Design review: a helical minibinder for a commelinid VASt domain-containing protein

The target is a VASt domain-containing protein from commelinids, possibly one domain of a longer chain, and the binder is a minibinder.

Target sequence: MIFQNTFPGTPENFFTVILGDDAMFFQQYRNTRKDTDLKLSKWHVSDEYGGNVREVTFRSLCHSPLCPPDTAVTELQHASFSNDKRNLIYETKQQAHDVPFGSYFEIHCRWSLRTTSSSTCQVDVKIGKFNSYQVFL

Starting binder sequence: DEEEISLYFFALFAFADSVTRLLLLSALRGEDEEEEEERIEELASALNEFLRDGDISSLFSFLSFVFSFVDDDDGSTFTLRLEEEQ

Computed backbone of the complex, before any changes:
């Protein structure tokens, strides 16, 4: 757990404003960070994960002399509401492809938004780096 | 209020994305876990400070701070867009 606090809004508000297929948030945010070539698929149901998944690709600047000027980034997003819509789990797996050793790890993020009133929710965020080259050992 | 809600969620997303970028850079530079955790705690503290103050000025300060962790000198474009939205 790297962050926890109460926010104005409900999990449904968060999804509609930030994650929904009609939201303009990702385009605005990625442009602000100078990411380019943003491509979002539409949310679709996944039998494997039990909820909605979406694939996102873009190019992000590498602020390191160890890297090319930018890198391709892929992100798999997963969103699952509870039946009463009071709880949302939002998970992402992100990988940078053109950085040294980029295939050896992924960045995983898990958001838990839980309704606390008609207009507030508690948000918990976990973010971690997961190594993929240690599988066999 | 949808506009207010959007500002708070924007700050939260900027925090999460900046931690993500910080973890990538830390892996490339071979930084140890203690240095990484300290920087993450600085970002989280800044977000909590924004949540306490709850206005556009504190949002601007927060975003300038977290973007400087990764983007060196690139906060100026973001700052201009926020001012225009006011």
């Amino acid at each position: 757990m790297i962050f926890q606090n109460t926010f104005p809004g409900t999990p449904e508000n968060f999804f509609t404003v930030i994650l929904g297929d009609d939201a303009m948030f990702f385009q605005q945010y990625r442009n602000t960070r100078k990411d380019t070539d943003l491509k979002l698929s539409k949310w679709h149901v996944s039998d494997e994960y039990g909820g909605n998944v979406r694939e996102v690709t873009f190019r992000s600047l590498c602020h390191s002399p160890l890297c090319p000027p930018d890198t391709a980034v892929t992100e798999l997003q997963h969103a699952s509401f509870s039946n009463d819509k009071r709880n949302l789990i939002y998970e992402t797996k992100q990988q940078a492809h053109d950085v040294p050793f980029g295939s050896y790890f992924e960045i995983h993020c898990r958001w838990s938004l839980r309704t606390t009133s008609s207009s507030t929710c508690q948000v918990d965020v976990k973010i971690g780096k997961f190594n993929s080259y240690q599988v066999f050992l | 209020d949808e506009e207010e809600i959007s500002l708070y969620f924007f700050a939260l997303f900027a925090f999460a994305d900046s931690v993500t970028r910080l973890l990538l850079l830390s892996a490339l530079r071979g930084e140890d876990e203690e240095e990484e955790e300290e920087r993450i705690e600085e970002l989280a503290s800044a977000l909590n400070e924004f949540l306490r103050d709850g206005d556009i000025s504190s949002l601007f300060s927060f975003l300038s701070f977290v973007f400087s962790f990764v983007d060196d000198d690139d906060g100026s474009t973001f700052t201009l867009r926020l001012e225009e939205e006011q």

Every structure and outcome below was computed by a model that scores interfaces; nothing was measured, and whether any of these designs binds is unknown.

The first mutant paired A to V at position 16 with L to A at position 47. Binder A16, in helix 1, lay against target W111; binder L47, in helix 2, covered target F3. It seems, from the prediction, that this double mutant binds the target less strongly than the starting design, which stayed the current lead. V16 touched W111 and V125, but A47 lost its hold on F3. The smaller alanine probably left that patch less well covered, though the two substitutions were not separated.

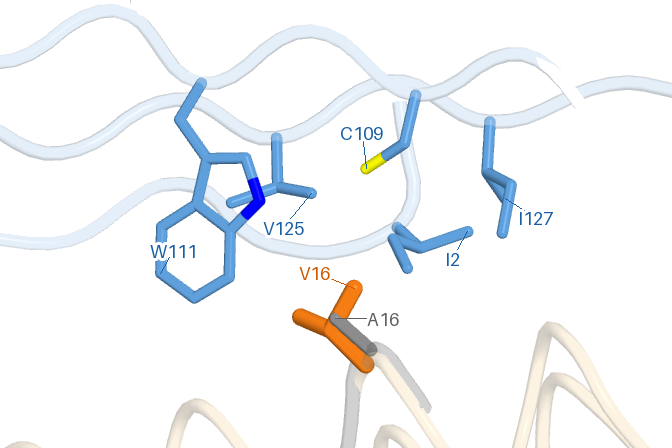
Close-up of A to V at position 16, old side chain gray and new one orange, with target residues I2, C109, W111, V125 and I127 in blue. Only one of the repeated predictions is pictured each time, with dashes for its possible hydrogen bonds; the description keeps to bonds found in a majority of the models.

The next mutant combined F to Y at position 9 with F to W at position 67. Binder F9, in helix 1, sat among target F7, F14 and I18; binder F67, in helix 3, touched target Y29, T32 and R33. If both substitutions are made, the binder is predicted to bind the target far better. This mutant became the current lead. Y9 kept its old neighbors and added W111 and V123, while W67 kept its own and added a hydrogen bond to Y29. Tryptophan's ring nitrogen, which phenylalanine lacks, plausibly helped, but the pair arrived together and neither can claim the gain.

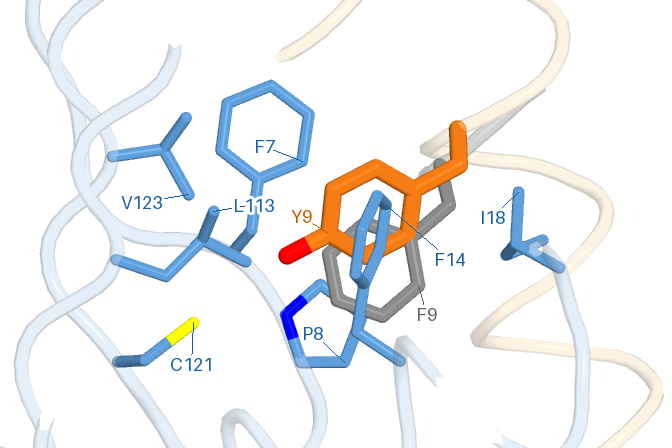
Close-up of F to Y at position 9, with target residues F7, P8, F14, I18, L113, C121 and V123.

Two helix 1 positions changed next: A to F at position 16 and R to S at position 21. Binder A16 had only marginal contact with target W111 and I127. Binder R21 formed a salt bridge with target D35 and a hydrogen bond to S60, despite lying near the like-charged R30 and R33. Once this mutant is considered, predicted binding decreases sharply relative to the current lead, which was kept. F16 reached M1, F3, V125 and I127, yet S21 had little beyond a graze of R33. A likely reason is that short, uncharged serine could not replace arginine's salt bridge.

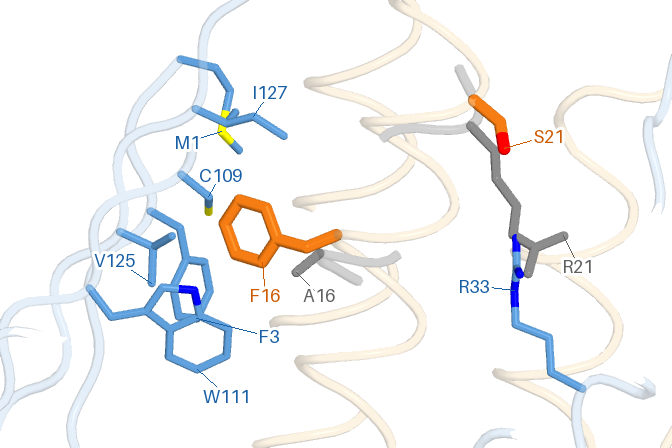
Close-up of A to F at position 16 and R to S at position 21, with target residues M1, F3, R33, C109, W111, V125 and I127.

L to K at position 25 was then tried with D to N at position 71. Binder L25, in helix 1, only brushed target S64; binder D71, in helix 3, held a salt bridge with target R33 and touched H63. Mutation: L to K at position 25 with D to N at position 71; predicted binding: weakened relative to the current lead, which stayed in place. K25 gained a hydrogen bond to the backbone of H63. N71 still touched H63 but lost the salt bridge, and W67 lost its contact with Y29. Neutral asparagine cannot supply the charge R33 had been paired with, which may explain part of the drop.

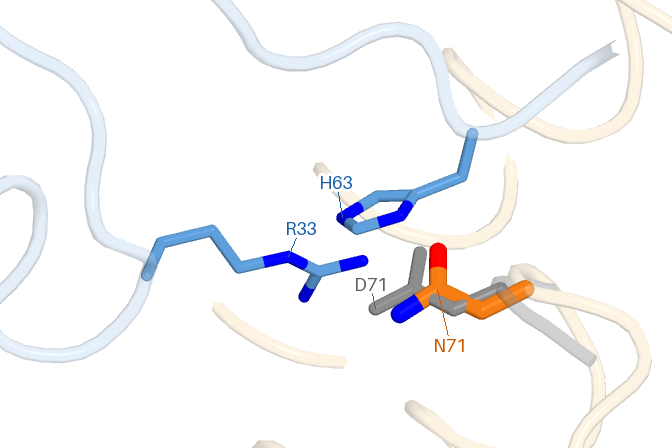
Close-up of D to N at position 71, with target residues R33 and H63.

The following mutant carried L to F at position 47 and L to V at position 82. Binder L47 again covered target F3, while L82, in helix 4, had no lasting contact with the target. It seems that this variant binds the target about as strongly as the current lead, by prediction, so the lead was not replaced. F47 spanned both F3 and F7, but binder F15 and N48 let go of F3. The larger aromatic ring probably traded one set of hydrophobic contacts for another.

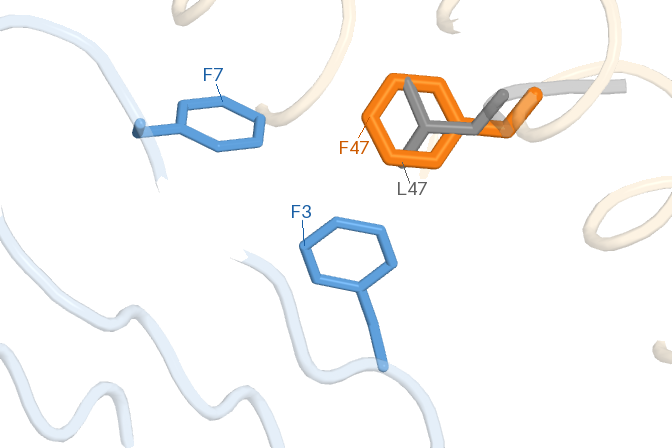
Close-up of L to F at position 47, with target residues F3 and F7.

Three substitutions came next: S to A at position 26, D to L at position 71 and L to V at position 82. Binder S26, in helix 1, was only marginally near target K129; D71 again paired with R33 and touched H63; L82 was away from the target. If these are made, the binder is predicted to bind the target worse, and the current lead was retained. L71 kept H63 but not the salt bridge, and neither A26 nor V82 formed a steady contact. Replacing an acid beside R33 with an uncharged side chain is the likeliest cost, although it was not tested alone.

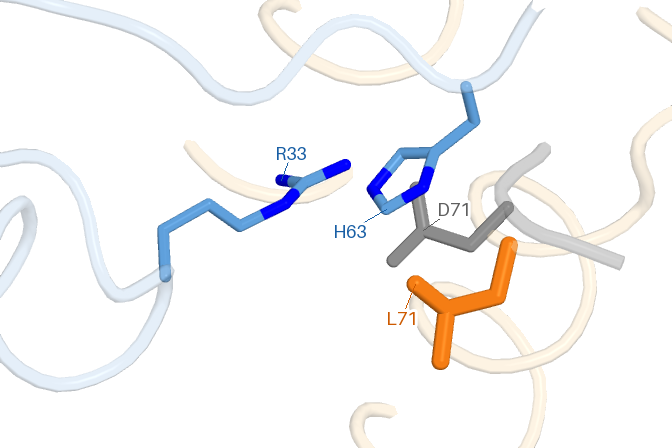
Close-up of D to L at position 71, with target residues R33 and H63.

E to P at position 2 and F to G at position 15 both fell in helix 1. Binder E2 touched target V17, and binder F15 lay against target I2 and F3. Once this variant is considered, binding is expected to decrease greatly relative to the current lead, which was carried on. Neither new residue kept a steady contact, the binder's placement shifted, and I5 lost G9 and N13. Glycine has no side chain with which to cover I2 and F3, a plausible contributor, but the proline may have mattered too.

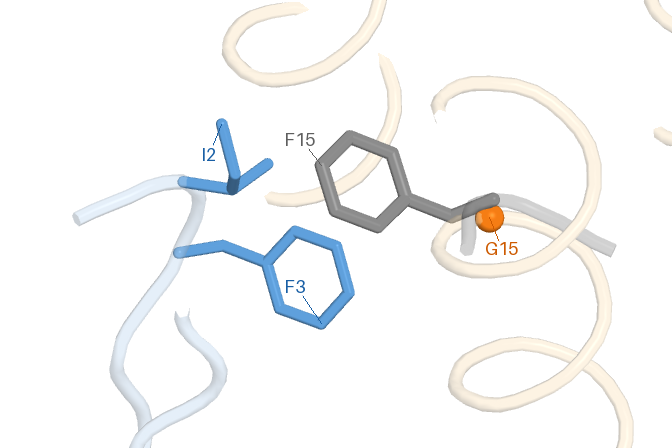
Close-up of F to G at position 15, with target residues I2 and F3.

The next mutant joined F to M at position 13, E to Y at position 36 and L to M at position 82. Binder F13, in helix 1, touched target F14, I18, F25, F26, Y29 and W111. Binder E36, in helix 2, had a salt bridge with target K129, and L82 had no target contact. Mutation: these three together; predicted binding: improved relative to the current lead, which this mutant replaced. M13 kept F25, F26, Y29 and W111 but left F14 and I18; Y36 lost the salt bridge, and M82 stayed clear of the target. Elsewhere Y9 gained F25, L28 gained L66, and the R21 side chain gained a hydrogen bond to the backbone of L61. Methionine's slimmer, flexible chain may have let neighbors settle better, but the contacts do not say which substitution was responsible.

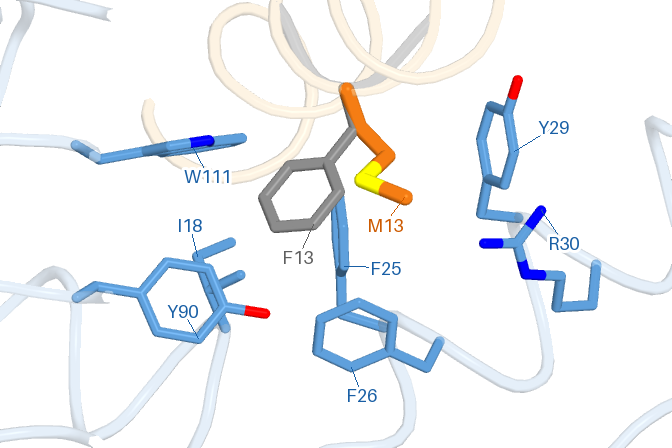
Close-up of F to M at position 13, with target residues I18, F25, F26, Y29, R30, Y90 and W111.

F to E at position 10 was paired with E to L at position 83. Binder F10, in helix 1, lay over target F25, Y29 and T32; binder E83, in helix 4, did not touch the target. It seems that this variant is predicted to bind the target less strongly than the current lead, which was kept. E10 retained only F25, and L83 made no steady contact. A charged side chain is probably a poor match for a surface built largely of aromatic rings.

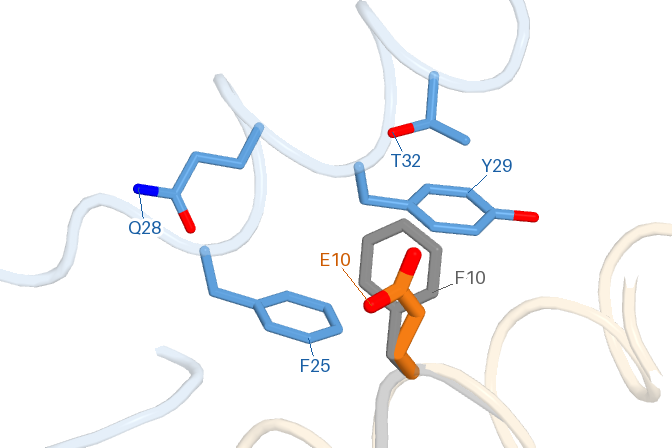
Close-up of F to E at position 10, with target residues F25, Q28, Y29 and T32.

S to K at position 6 came with F to Y at position 78. Binder S6, in helix 1, was loosely near target V17, I18 and F25; binder F78, in helix 4, had no steady target contact. If both are made, the binder is predicted to bind the target equally well, and the current lead was left unchanged. K6 settled against V17, while Y78 still found nothing. Lysine's long hydrocarbon stretch may be enough to keep it acceptable beside valine.

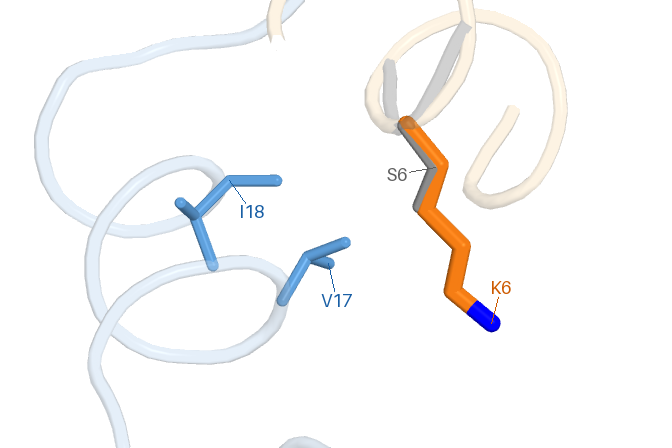
Close-up of S to K at position 6, with target residues V17 and I18.

The following mutant held Y to R at position 9, A to Q at position 44 and D to E at position 71. Binder Y9 was surrounded by target F7, F14, I18, F25, W111 and V123. Binder A44, in helix 2, skimmed F3, and D71 paired with R33 while touching H63. Once this variant is considered, predicted binding falls far below the current lead, which was retained. R9 kept F7 and I18 and met V17, but lost the rest. Q44 gained a hydrogen bond to the backbone of I2, while E71 lost its salt bridge. Placing a positive charge in a mostly hydrophobic pocket was probably costly.

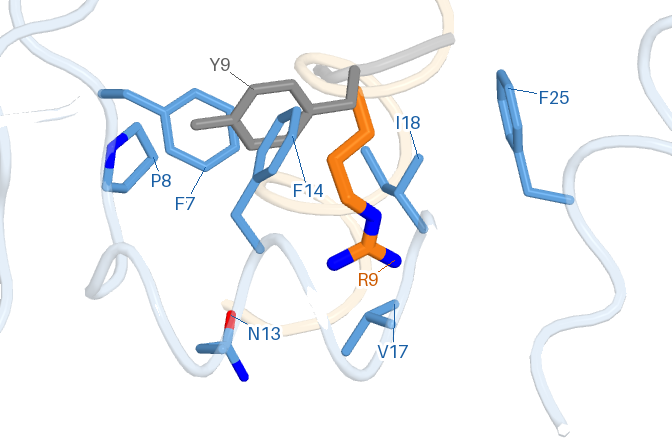
Close-up of Y to R at position 9, with target residues F7, P8, N13, F14, V17, I18 and F25.

R to E at position 21 was tested with F to Y at position 78 and E to T at position 85. Binder R21 bridged to target D35 and hydrogen-bonded to S60 and the backbone of L61; F78 and E85, both in helix 4, had no steady target contacts. Mutation: these three together; predicted binding: weakened relative to the current lead, which stayed. E21 formed a salt bridge with R33 but lost D35, S60 and L61. Y78 came only marginally near H63, and T85 touched nothing. The reversed charge suits R33 but not D35, so the exchange was probably unfavorable overall.

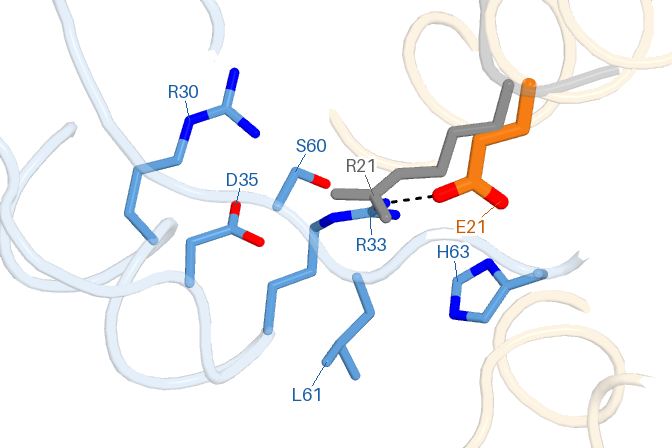
Close-up of R to E at position 21, with target residues R30, R33, D35, S60, L61 and H63.

Three helix 1 substitutions followed: F to W at position 10, L to E at position 24 and A to S at position 27. Binder F10 covered target F25, Y29 and T32; L24 lay against A96 and F105; A27 touched F105 and K129. It seems that this variant is predicted to bind the target much less strongly than the current lead, which was kept. W10 held all its contacts and added Q28, and S27 gained a hydrogen bond to K129. E24 lost A96. The likeliest burden is glutamate's charge beside hydrophobic A96 and F105, but the three were never separated.

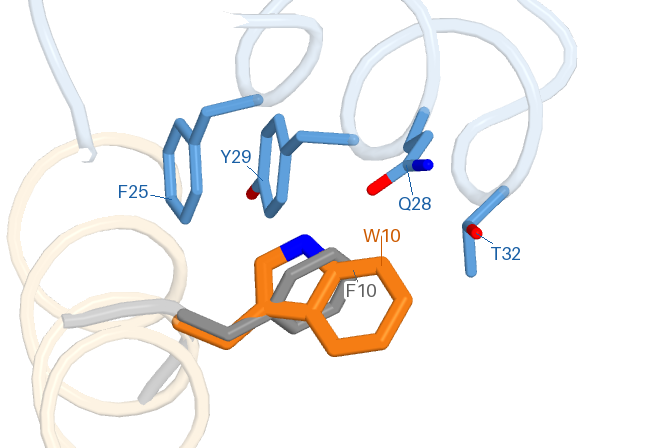
Close-up of F to W at position 10, with target residues F25, Q28, Y29 and T32.

M to V at position 13, A to L at position 16 and A to W at position 44 were then combined. Binder M13 touched target F25, F26, Y29 and W111; A16 was loosely near C109, W111 and I127; A44 skimmed F3. If these are made, the binder is predicted to bind the target worse, and the current lead was retained. V13 lost F26, L16 made firmer contact with C109, W111 and V125, and W44 settled on F3. Valine's shorter side chain may explain the lost contact at F26, but the gains nearby leave the overall decline only partly explained.

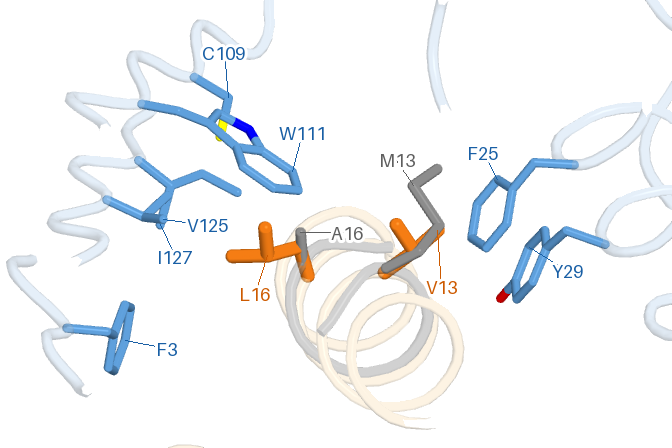
Close-up of M to V at position 13 and A to L at position 16, with target residues F3, F25, Y29, C109, W111, V125 and I127.

The next mutant set Y to F at position 9, R to E at position 21 and W to F at position 67. Binder Y9 filled the pocket around target F14, I18 and W111, R21 was paired with D35, and W67 hydrogen-bonded to Y29 while touching T32 and R33. Once this variant is considered, binding is expected to decrease relative to the current lead, which was carried on. F9 gained L113 but lost F25; E21 kept only a salt bridge with R33; F67 lost Y29 altogether. Phenylalanine cannot make the side-chain hydrogen bond that tryptophan did, one probable loss among several.

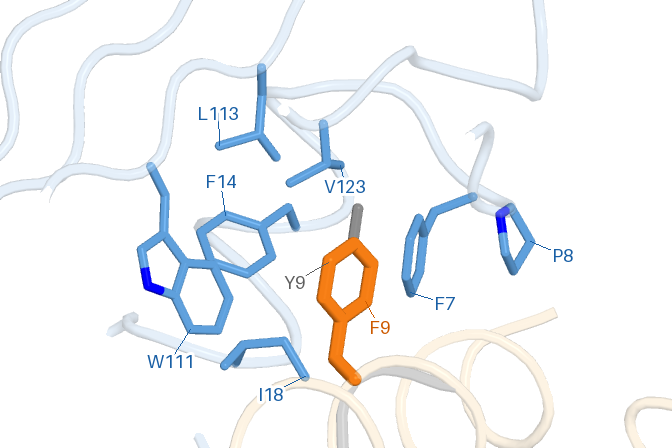
Close-up of Y to F at position 9, with target residues F7, P8, F14, I18, W111, L113 and V123.

R to E at position 29 was tried with E to I at position 84. Binder R29, at the end of helix 1, was loosely near target L66, and E84, in helix 4, was clear of the target. Mutation: both together; predicted binding: weakened relative to the current lead, which stayed. E29 gained a hydrogen bond to S64, and I84 touched nothing. Meanwhile L28 lost L66, and R21 lost its hydrogen bond to the backbone of L61. The contacts at the altered positions do not explain the decline.

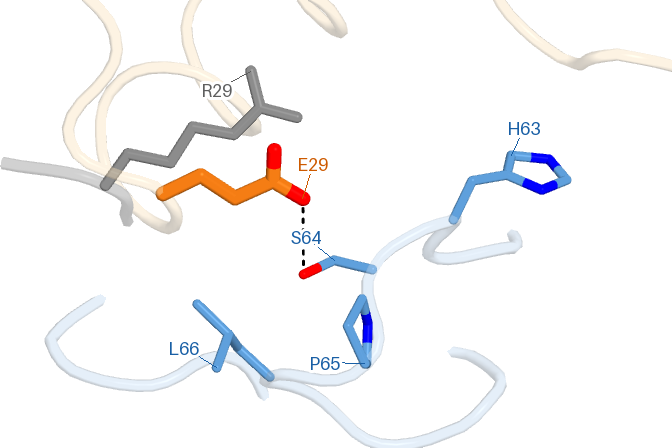
Close-up of R to E at position 29, with target residues H63, S64, P65 and L66.

E to F at position 4, D to W at position 17 and W to Y at position 67 made up another mutant. Binder E4 touched target P8. Binder D17, in helix 1, formed salt bridges with R30 and R33 and a hydrogen bond to Y29, which W67 also hydrogen-bonded. It seems that this variant is predicted to bind the target far less strongly than the current lead, which was kept. F4 found no steady contact, W17 moved onto F25, F26 and Y29, and Y67 kept its neighbors without the hydrogen bond. Losing the acid opposite two arginines was probably a major cost.

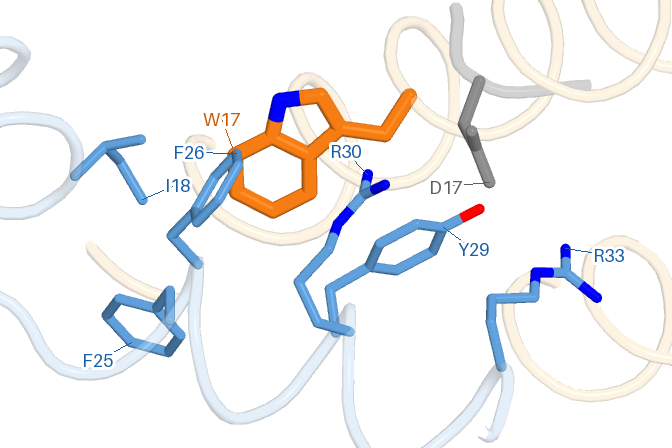
Close-up of D to W at position 17, with target residues I18, F25, F26, Y29, R30 and R33.

Y to W at position 9 was combined with L to M at position 23 and L to F at position 51. Binder Y9 occupied the pocket from target F7 to V123; L23, in helix 1, touched I107, I127 and G128; L51, in helix 2, touched F3, N5 and F7. If these are made, the binder is predicted to bind the target much worse, and the current lead was retained. M23 and F51 kept the same contacts, but W9 gave up F7 and V123 for L19. Tryptophan's greater bulk may fit this pocket poorly.

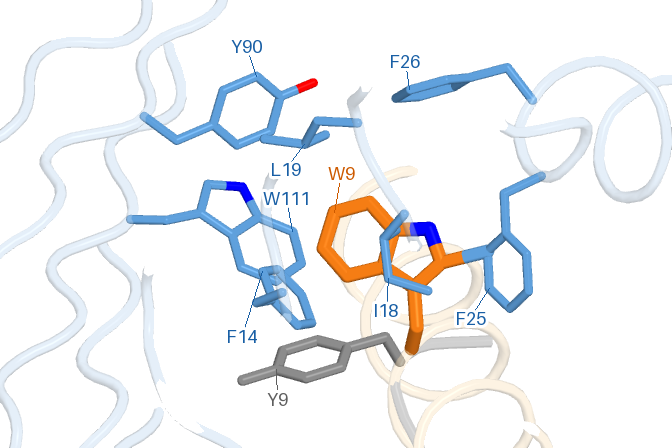
Close-up of Y to W at position 9, with target residues F14, I18, L19, F25, F26, Y90 and W111.

The overall best was therefore the mutant carrying Y9, M13, Y36, W67 and M82, predicted to bind far better than the starting design.

Final binder sequence: DEEEISLYYFALMAFADSVTRLLLLSALRGEDEEEYEERIEELASALNEFLRDGDISSLFSFLSFVWSFVDDDDGSTFTLRMEEEQ

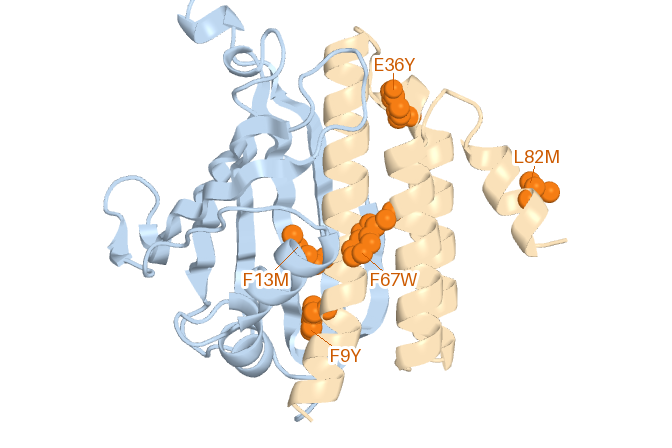
The whole final complex, with the target pale blue, the binder pale orange, and the side chains that differ from the start shown as orange spheres.

For this target, the predictions favor a binder whose first helix carries most of the interface. At position 9 they favor tyrosine, set among target F7, F14, I18, F25, W111 and V123; mutants with phenylalanine, arginine or tryptophan there all fell behind, though always with other changes. Position 10 wants an uncharged aromatic over F25 and Y29: glutamate lost contacts, while tryptophan's result is clouded by its companions. Methionine at position 13 belongs to the best design, and the valine mutant was weaker. Alanine at 16 is the safer choice, since the mutants with valine, leucine or phenylalanine all declined despite added contacts. Phenylalanine at 15 and leucine at 24 offer hydrophobic cover that glycine and glutamate, respectively, did not maintain.

Charge needs equal care. Target R30 and R33 favor acids at positions 17 and 71, and aspartate is the better-supported choice at 71, where asparagine, leucine and glutamate all lost the salt bridge in weaker mutants. Arginine at 21 suits D35 and S60, even with like charges nearby; the serine and glutamate mutants were worse. Tryptophan at 67 adds a hydrogen bond to Y29 that phenylalanine and tyrosine lacked.

In helix 2, position 47 should keep a large hydrophobic side chain near F3: phenylalanine was tolerated, whereas the alanine mutant weakened. Positions 6 and 78 look permissive, given the level result for lysine and tyrosine together. Above all, the predictions advise against charge in the hydrophobic pockets, against losing the acids facing the arginines, and against assuming that a larger side chain or an extra contact will strengthen binding.